# Case Study: A Minibinder Against a Type III Secretion Protein

The target is a type III secretion protein from Pseudomonas, which may be shown here as a single domain.

Target sequence: MSREDDILQAFAMKLGLPGLKFDASRVCQLTVEGLKLALYDNRTRRSVTILCELADSSMSSGEVEDWQKFLFESQFQFLHKDTPVVGFNSASGEMVAMNHIADDELSLSRLCAKLNELIEWVLEGAHQFSMRSRAAFIGLTSPTYQPANSLRRGHHA

Starting binder sequence: SEDVDIALFEALILISKKKNPEFRREQKEIFNEFSEAEDAGDEKRIKKGMKKLEKLKERVKNAQ

Computed backbone of the complex, before any changes:
Amino acid sequence: MSREDDILQAFAMKLGLPGLKFDASRVCQLTVEGLKLALYDNRTRRSVTILCELADSSMSSGEVEDWQKFLFESQFQFLHKDTPVVGFNSASGEMVAMNHIADDELSLSRLCAKLNELIEWVLEGAHQFSMRSRAAFIGLTSPTYQPANSLRRGHHA
Amino acid sequence: SEDVDIALFEALILISKKKNPEFRREQKEIFNEFSEAEDAGDEKRIKKGMKKLEKLKERVKNAQ
């Protein structure tokens, strides 16, 4: 039993999510708010990577292209230290957002914090994209952004 | 804090099971309040936020 296995077990018990464990490939899957998430224990890099699939099965092929462009633009326009990295998983055909947690920083609370941040980032991004797509579809100018509940998590460590 | 981070995720898990957008909105507001309180080092606001979060968790557990 590794330390990462112990932390995942504590996470599962605390949150009432029985049966969470790393499989043979050191992957653990879970769903939160309809988002498909995974934890990958990267023993070579000594980190745990948290991942979220960014697919929306309701999107047309044109919407997927616009979604991907939006995601790539967000990587540059929001030069935040904690902005998730976006990549393409060629095996699944899905875009993914991810954050890495070094093993020496890993704890029950750090895992929860990073998952909160990733999920909030993904949901806010999906919401902002949806608003822009509606405005473009009906011929309006760019949607007005309302940042009252911004994704500000730029805490100094 | 460590307690805040765990409690926020616990609430998110409970709300996810209910699929109630009003509970999700309330949780998101509390999330933002914690971020602001932690940035300001305001322990009284953190304690107040924890009470709000525990009440929300109880309401979510009791909801149909």

All structures and binding outcomes described here were computed, not measured in the laboratory, and should be read as predictions.

## 1. L8S and D39Y

This mutant carried two edits to the starting design, the first baseline: L8S on helix 1 and D39Y on helix 2. Together they were predicted to impair binding, so the baseline stayed as it was. Leu8 only grazed the target's Asn116, and Ser8 did the same; position 39 had no lasting contact before or after. The visible loss was at the binder's Ser16, whose side chain no longer hydrogen-bonded to the backbone of the target's Glu33. That may have contributed, but the contacts do not show which edit was responsible.

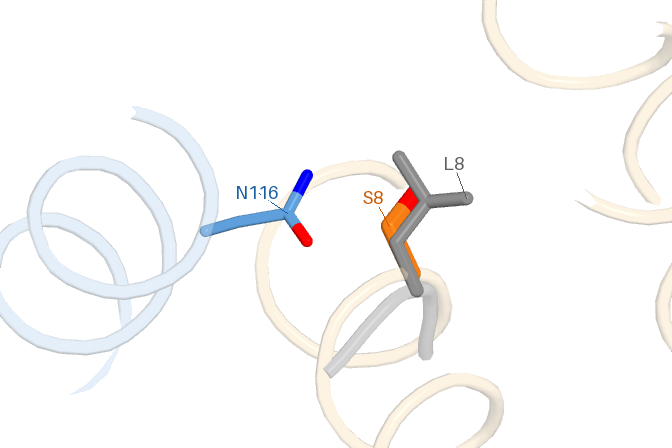
Close-up of L8S, with the old side chain in gray, the new one in orange and the target's Asn116 in blue. Only one of the repeated predictions is pictured each time, with dashes for its possible hydrogen bonds; only those that persist from model to model count as bonds in the text.

## 2. E2A and L12E

Here E2A, in the loop before helix 1, was paired with L12E on helix 1. The mutant strongly underperformed the baseline in silico and was dropped. In the baseline, Glu2 rested on the target's Ser109, while Leu12 lay against Val32, Glu33 and Ile119. The mutant's complex was not modelled with confidence, so its new contacts cannot be described. A negative charge at position 12 probably suits neither the nonpolar Val32 and Ile119 nor the like-charged Glu33, though the share owed to E2A is unknown.

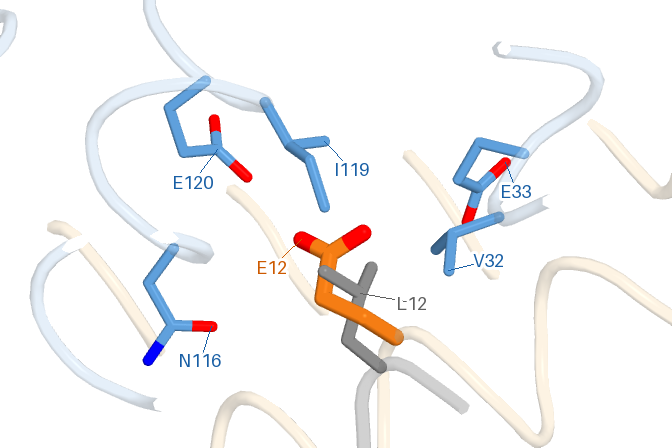
Close-up of L12E beside the target's Val32, Glu33, Asn116, Ile119 and Glu120.

## 3. L12Q

This mutant tested position 12 alone, replacing leucine with uncharged glutamine. Binding was again predicted to be much weaker, and the baseline was kept. Leu12 had packed against the target's Val32, Glu33 and Ile119; with Gln12, the model gave no dependable placement of the binder. Because glutamine is similar in length but polar, the likely cost is the loss of a nonpolar partner for Val32 and Ile119.

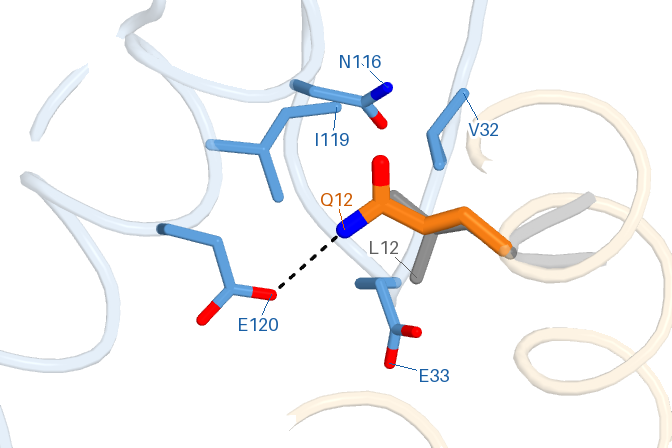
Close-up of L12Q beside the target's Val32, Glu33, Asn116, Ile119 and Glu120.

## 4. F9M

The edit F9M replaced an aromatic side chain on helix 1 with a slimmer, nonpolar one. It was predicted to improve binding, and the mutant became the new baseline. Phe9 had packed on the target's Phe11, Leu15, Cys112, Leu115, Asn116 and Ile119; Met9 kept all of these except Ile119. Elsewhere, the binder's Lys17 side chain gained a hydrogen bond to the backbone of Gly16 and Arg24 settled against Glu33, while Glu10 lost its salt bridge with Lys14. Methionine may simply fit this nonpolar site more easily, but the mixed gains and losses do not settle the matter.

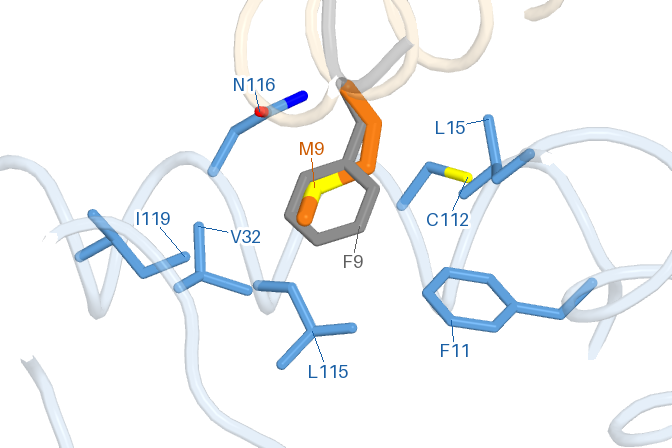
Close-up of F9M beside the target's Phe11, Leu15, Val32, Cys112, Leu115, Asn116 and Ile119.

## 5. E2D and M9W

Two edits came together: E2D in the N-terminal loop and M9W on helix 1. In silico, the mutant fell far behind the baseline, which was retained. Glu2 had contacted the target's Ser109, and Met9 had packed among Phe11, Leu15, Cys112, Leu115 and Asn116. No reliable pose was predicted for the mutant. Tryptophan's bulk may have been too much for the space around position 9, although the pairing leaves E2D's part unresolved.

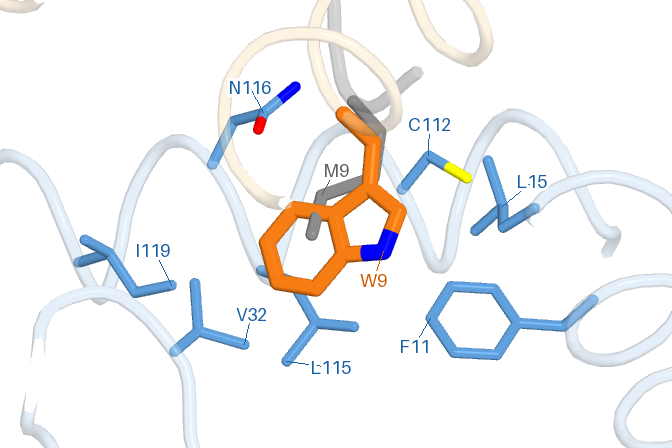
Close-up of M9W beside the target's Phe11, Leu15, Val32, Cys112, Leu115, Asn116 and Ile119.

## 6. M9E

This time M9E was the only edit, placing a negative charge at position 9 of helix 1. It was predicted to impair binding severely, and the baseline did not change. Met9 had sat against the target's Phe11, Leu15, Cys112, Leu115 and Asn116, a mostly nonpolar group. The model could not place the mutant confidently. Burying a charge among such neighbors is normally costly, which is the likely explanation here.

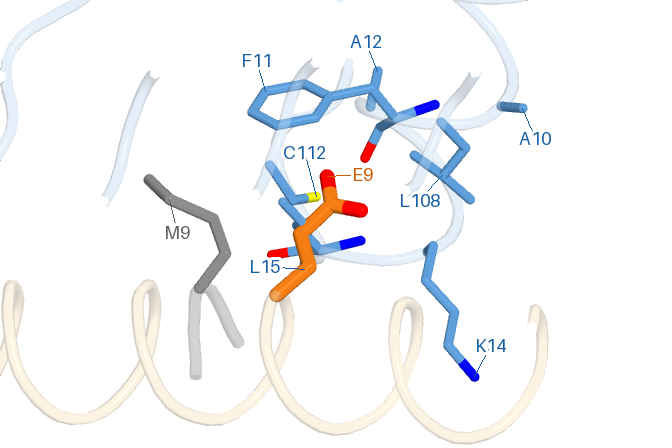
Close-up of M9E, with the variant laid onto the earlier design's pose, beside the target's Ala10, Phe11, Ala12, Lys14, Leu15, Leu108 and Cys112.

## 7. V4P and F31Y

This mutant joined V4P, near the start of helix 1, with F31Y on helix 2. It outperformed the baseline in silico and replaced it. Position 4 had no lasting target contact in either version, and Tyr31 kept the contacts of Phe31 with the target's Asn116 and Glu120. Nearby, the binder's Asp3 gained a hydrogen bond to Ser109 and Ile6 reached Cys112, while Glu2 let go of Ser109. Tyrosine's added polarity may suit Asn116 and Glu120, but the gain cannot be divided between the two edits.

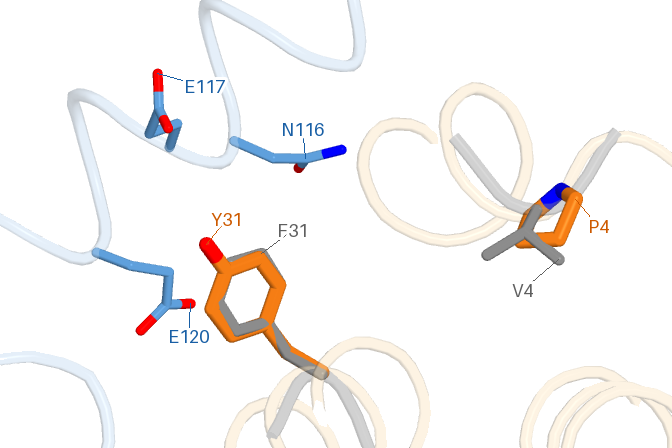
Close-up of F31Y and V4P beside the target's Asn116, Glu117 and Glu120.

## 8. I6Y and Y31L

The edits were I6Y on helix 1 and Y31L on helix 2. Their combination was predicted to be far worse than the baseline, which stood. Ile6 had packed on the target's Lys14, Leu108, Ser109 and Cys112, while Tyr31 had lain against Asn116 and Glu120. Neither new side chain could be placed with confidence. Tyrosine is larger than isoleucine and may crowd the site at position 6, but losing Tyr31 could also have mattered.

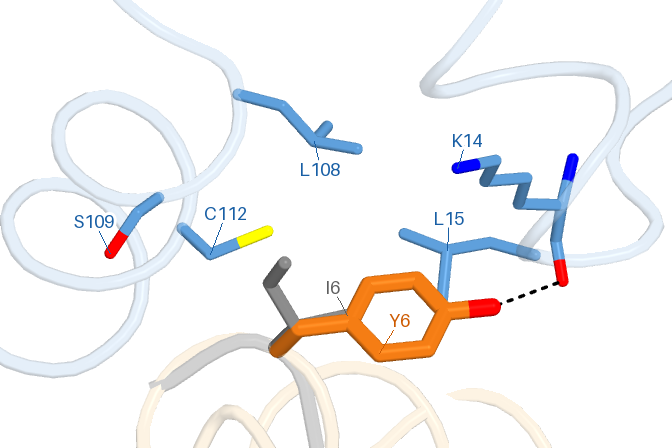
Close-up of I6Y beside the target's Lys14, Leu15, Leu108, Ser109 and Cys112.

## 9. S16K

A single edit, S16K, put a long, positively charged side chain on helix 1. The predicted loss of binding was large, and the mutant was set aside. Ser16's side chain had hydrogen-bonded to the backbone of the target's Glu33 and packed on that residue; Lys16 kept only the packing. The binder's Arg24 gained a salt bridge with Glu33. Despite the favorable charge pairing, lysine probably could not replace serine's compact hydrogen bond.

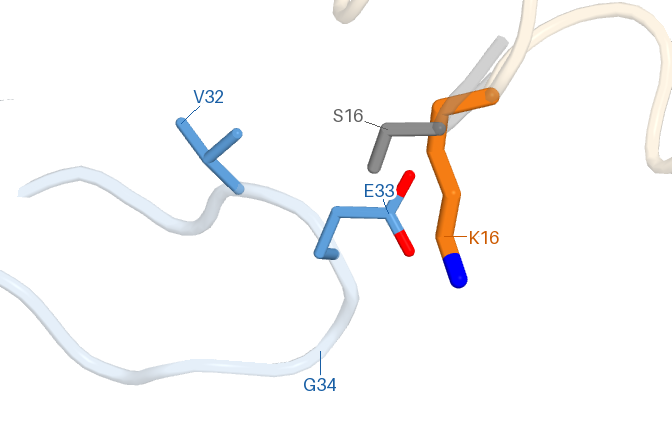
Close-up of S16K beside the target's Val32, Glu33 and Gly34.

## 10. D5Y

The edit D5Y exchanged a small acidic side chain on helix 1 for a large aromatic one. The mutant greatly underperformed in silico, leaving the baseline in place. Asp5 had packed on the target's Cys112 and Ala113, and its backbone had hydrogen-bonded to Asn116. Tyr5 retained only Ala113. Met9 of the binder also moved from Asn116 toward Val32. Tyrosine's size is a plausible cause, since a bulky side chain here could disturb the close approach of the helix.

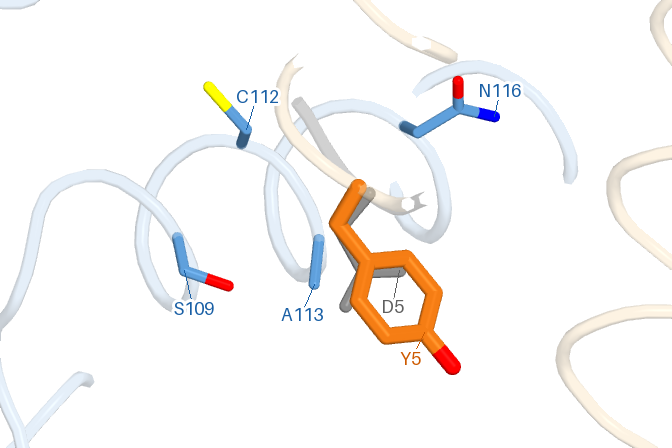
Close-up of D5Y beside the target's Ser109, Cys112, Ala113 and Asn116.

## 11. I13D and K28F

This mutant combined I13D on helix 1 with K28F on helix 2. Binding was predicted to suffer heavily, and neither edit was carried forward. Ile13 had packed on the target's Leu15, Leu17 and Val32, but Asp13 touched only Leu15. Lys28 had formed a salt bridge with Glu124; Phe28 instead packed on Glu120 and Glu124. A charge in a nonpolar patch and a lost ion pair are both plausible costs, and their shares cannot be separated.

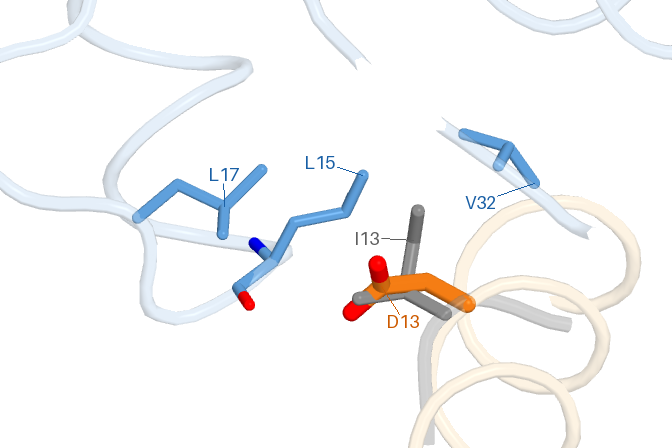
Close-up of I13D beside the target's Leu15, Leu17 and Val32.

## 12. A11G and Q27H

The paired edits were A11G on helix 1 and Q27H on helix 2. Together they were predicted to improve binding, and this mutant became the baseline. Position 11 made no lasting target contact before or after, and His27, like Gln27, only brushed the target's Glu120. The changes appeared elsewhere: the backbones of the binder's Met9 and Ser16 gained hydrogen bonds to Asn116 and Glu33, respectively. These may account for some of the gain, but the contacts do not reveal which edit brought them about.

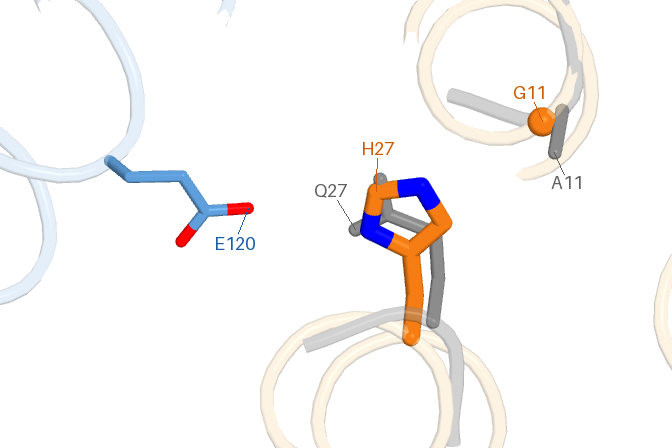
Close-up of Q27H and A11G beside the target's Glu120.

## 13. I15M and E38R

I15M on helix 1 was tested together with E38R on helix 2. The predicted effect was negligible, so the baseline was kept. Ile15 and Met15 both made only slight contact with the target's Glu33, and position 38 had no lasting contact in either version. Ser16 lost its packing on Glu33. The result is consistent with both edits lying at the margins of the interface.

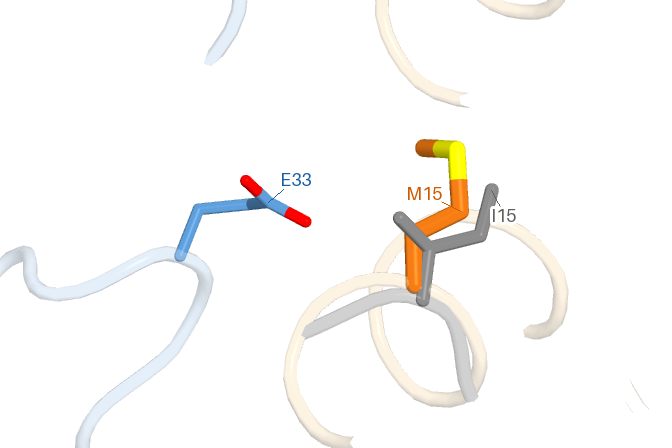
Close-up of I15M beside the target's Glu33.

## 14. S16E and R24M

This mutant placed S16E on helix 1 alongside R24M on helix 2. It was predicted to impair binding and was not adopted. Glu16 preserved Ser16's packing on the target's Val32 and Glu33 and its hydrogen bonds with Glu33, but brought like charges close together. Arg24 had bridged to Glu120 and packed on Leu123; Met24 packed on Glu33 instead. Repulsion between Glu16 and Glu33 is a likely contributor, though the lost salt bridge may also have counted.

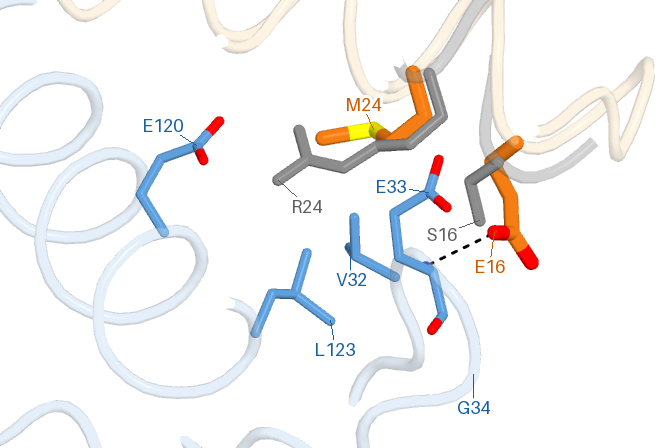
Close-up of S16E and R24M beside the target's Val32, Glu33, Gly34, Glu120 and Leu123.

## 15. K19E

The edit K19E reversed the charge of a residue in the loop between the helices. In silico, the mutant was about level with the baseline, which was retained. Neither Lys19 nor Glu19 made a lasting contact with the target. That distance from the interface probably explains why even a charge reversal had little predicted effect.

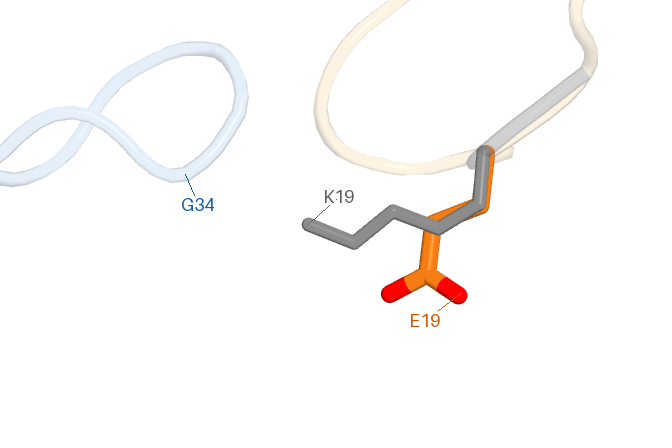
Close-up of K19E beside the target's Gly34.

## 16. S35R

S35R introduced a long, positively charged side chain on helix 2. Predicted binding was essentially unchanged, and the baseline stayed. Ser35 had no lasting target contact, while Arg35 just reached the target's Glu117. Opposite charges can attract, but so slight a contact probably adds little.

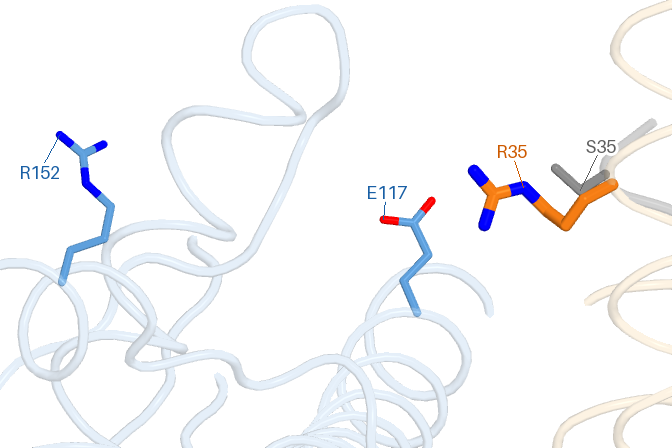
Close-up of S35R beside the target's Glu117 and Arg152.

## 17. R24I

Here R24I alone replaced a charged side chain on helix 2 with a nonpolar one. The mutant performed about as well as the baseline in silico, and the baseline was kept. Arg24 had formed a salt bridge with the target's Glu120 and packed on Leu123. Ile24 gave up the bridge but kept Leu123 and added Glu33, while the binder's His27 gained a hydrogen bond to Glu120. These new contacts may have offset the lost ion pair.

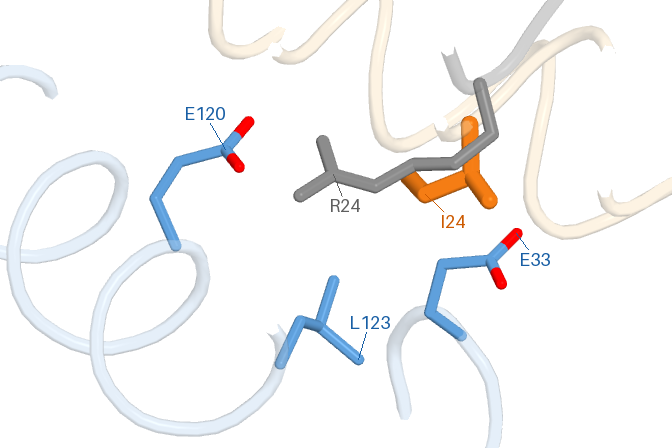
Close-up of R24I beside the target's Glu33, Glu120 and Leu123.

## 18. L12H and R24K

The edits L12H on helix 1 and R24K on helix 2 were made together. No meaningful change in binding was predicted, so the baseline was left alone. Leu12 had packed on the target's Ile119; His12 kept that contact and added hydrogen bonds to Glu33 and Glu120. Lys24 paired with Glu33, whereas Arg24 had paired with Glu120. Against these gains, Met9 lost its packing on Asn116, and Ser16's backbone lost its hydrogen bond to Glu33. Gains and losses may have roughly balanced.

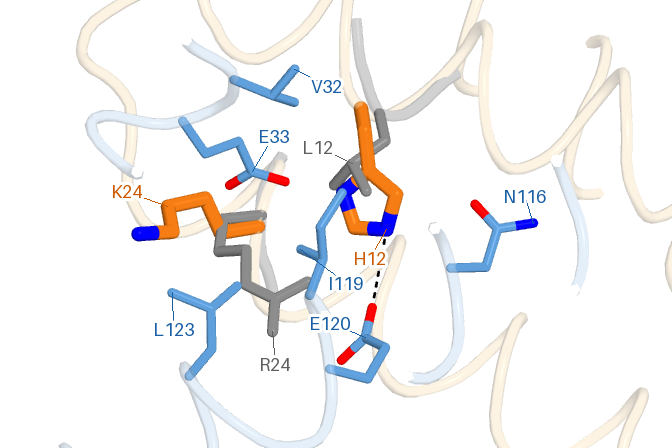
Close-up of L12H and R24K beside the target's Val32, Glu33, Asn116, Ile119, Glu120 and Leu123.

## The final design

The best design overall was the baseline set by A11G and Q27H, which also carried F9M, V4P and F31Y. It was predicted to bind far better than the starting design, with a confidently modelled interface.

Final binder sequence: SEDPDIALMEGLILISKKKNPEFRREHKEIYNEFSEAEDAGDEKRIKKGMKKLEKLKERVKNAQ

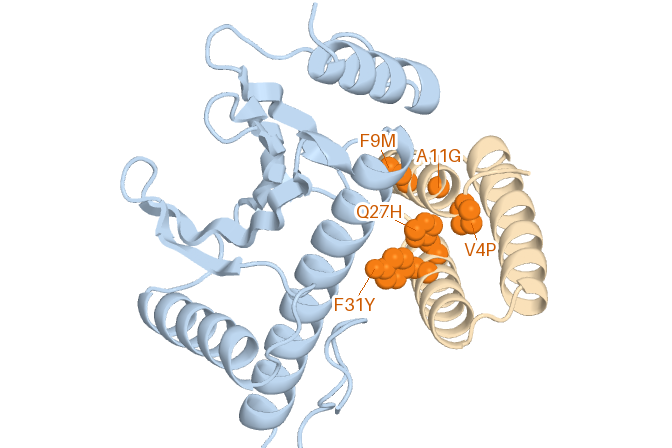
The whole final complex, with the target in pale blue, the binder in pale orange and the side chains that differ from the start as orange spheres.

## What this target wants from a binder

The predictions favor a nonpolar face on helix 1. Position 9 should carry a nonpolar side chain that fits around Phe11, Leu15, Cys112 and Leu115 of the target: methionine was favored over phenylalanine, and glutamate was strongly disfavored. Tryptophan also fared badly, but only alongside E2D.

Leucine suits position 12. Glutamine alone was costly there, while histidine was tolerated alongside R24K in a later baseline. Isoleucine is the safer choice at positions 6 and 13; the tyrosine and aspartate tried there failed in pairs, so the evidence is less direct.

Position 5 favors compact aspartate over tyrosine. Position 16 favors serine, small and able to hydrogen-bond with Glu33; lysine was poor alone, and glutamate was poor alongside R24M.

On helix 2, position 24 is more forgiving, since isoleucine matched arginine. Tyrosine at 31 and lysine at 28, near the target's acidic Glu120 and Glu124, are reasonable to keep, although neither was isolated by a single edit. Positions 19 and 35 tolerated change with little predicted effect.

Above all, the predictions advise against placing charge in the nonpolar center, crowding helix 1 with bulky side chains, or adding negative charge near Glu33.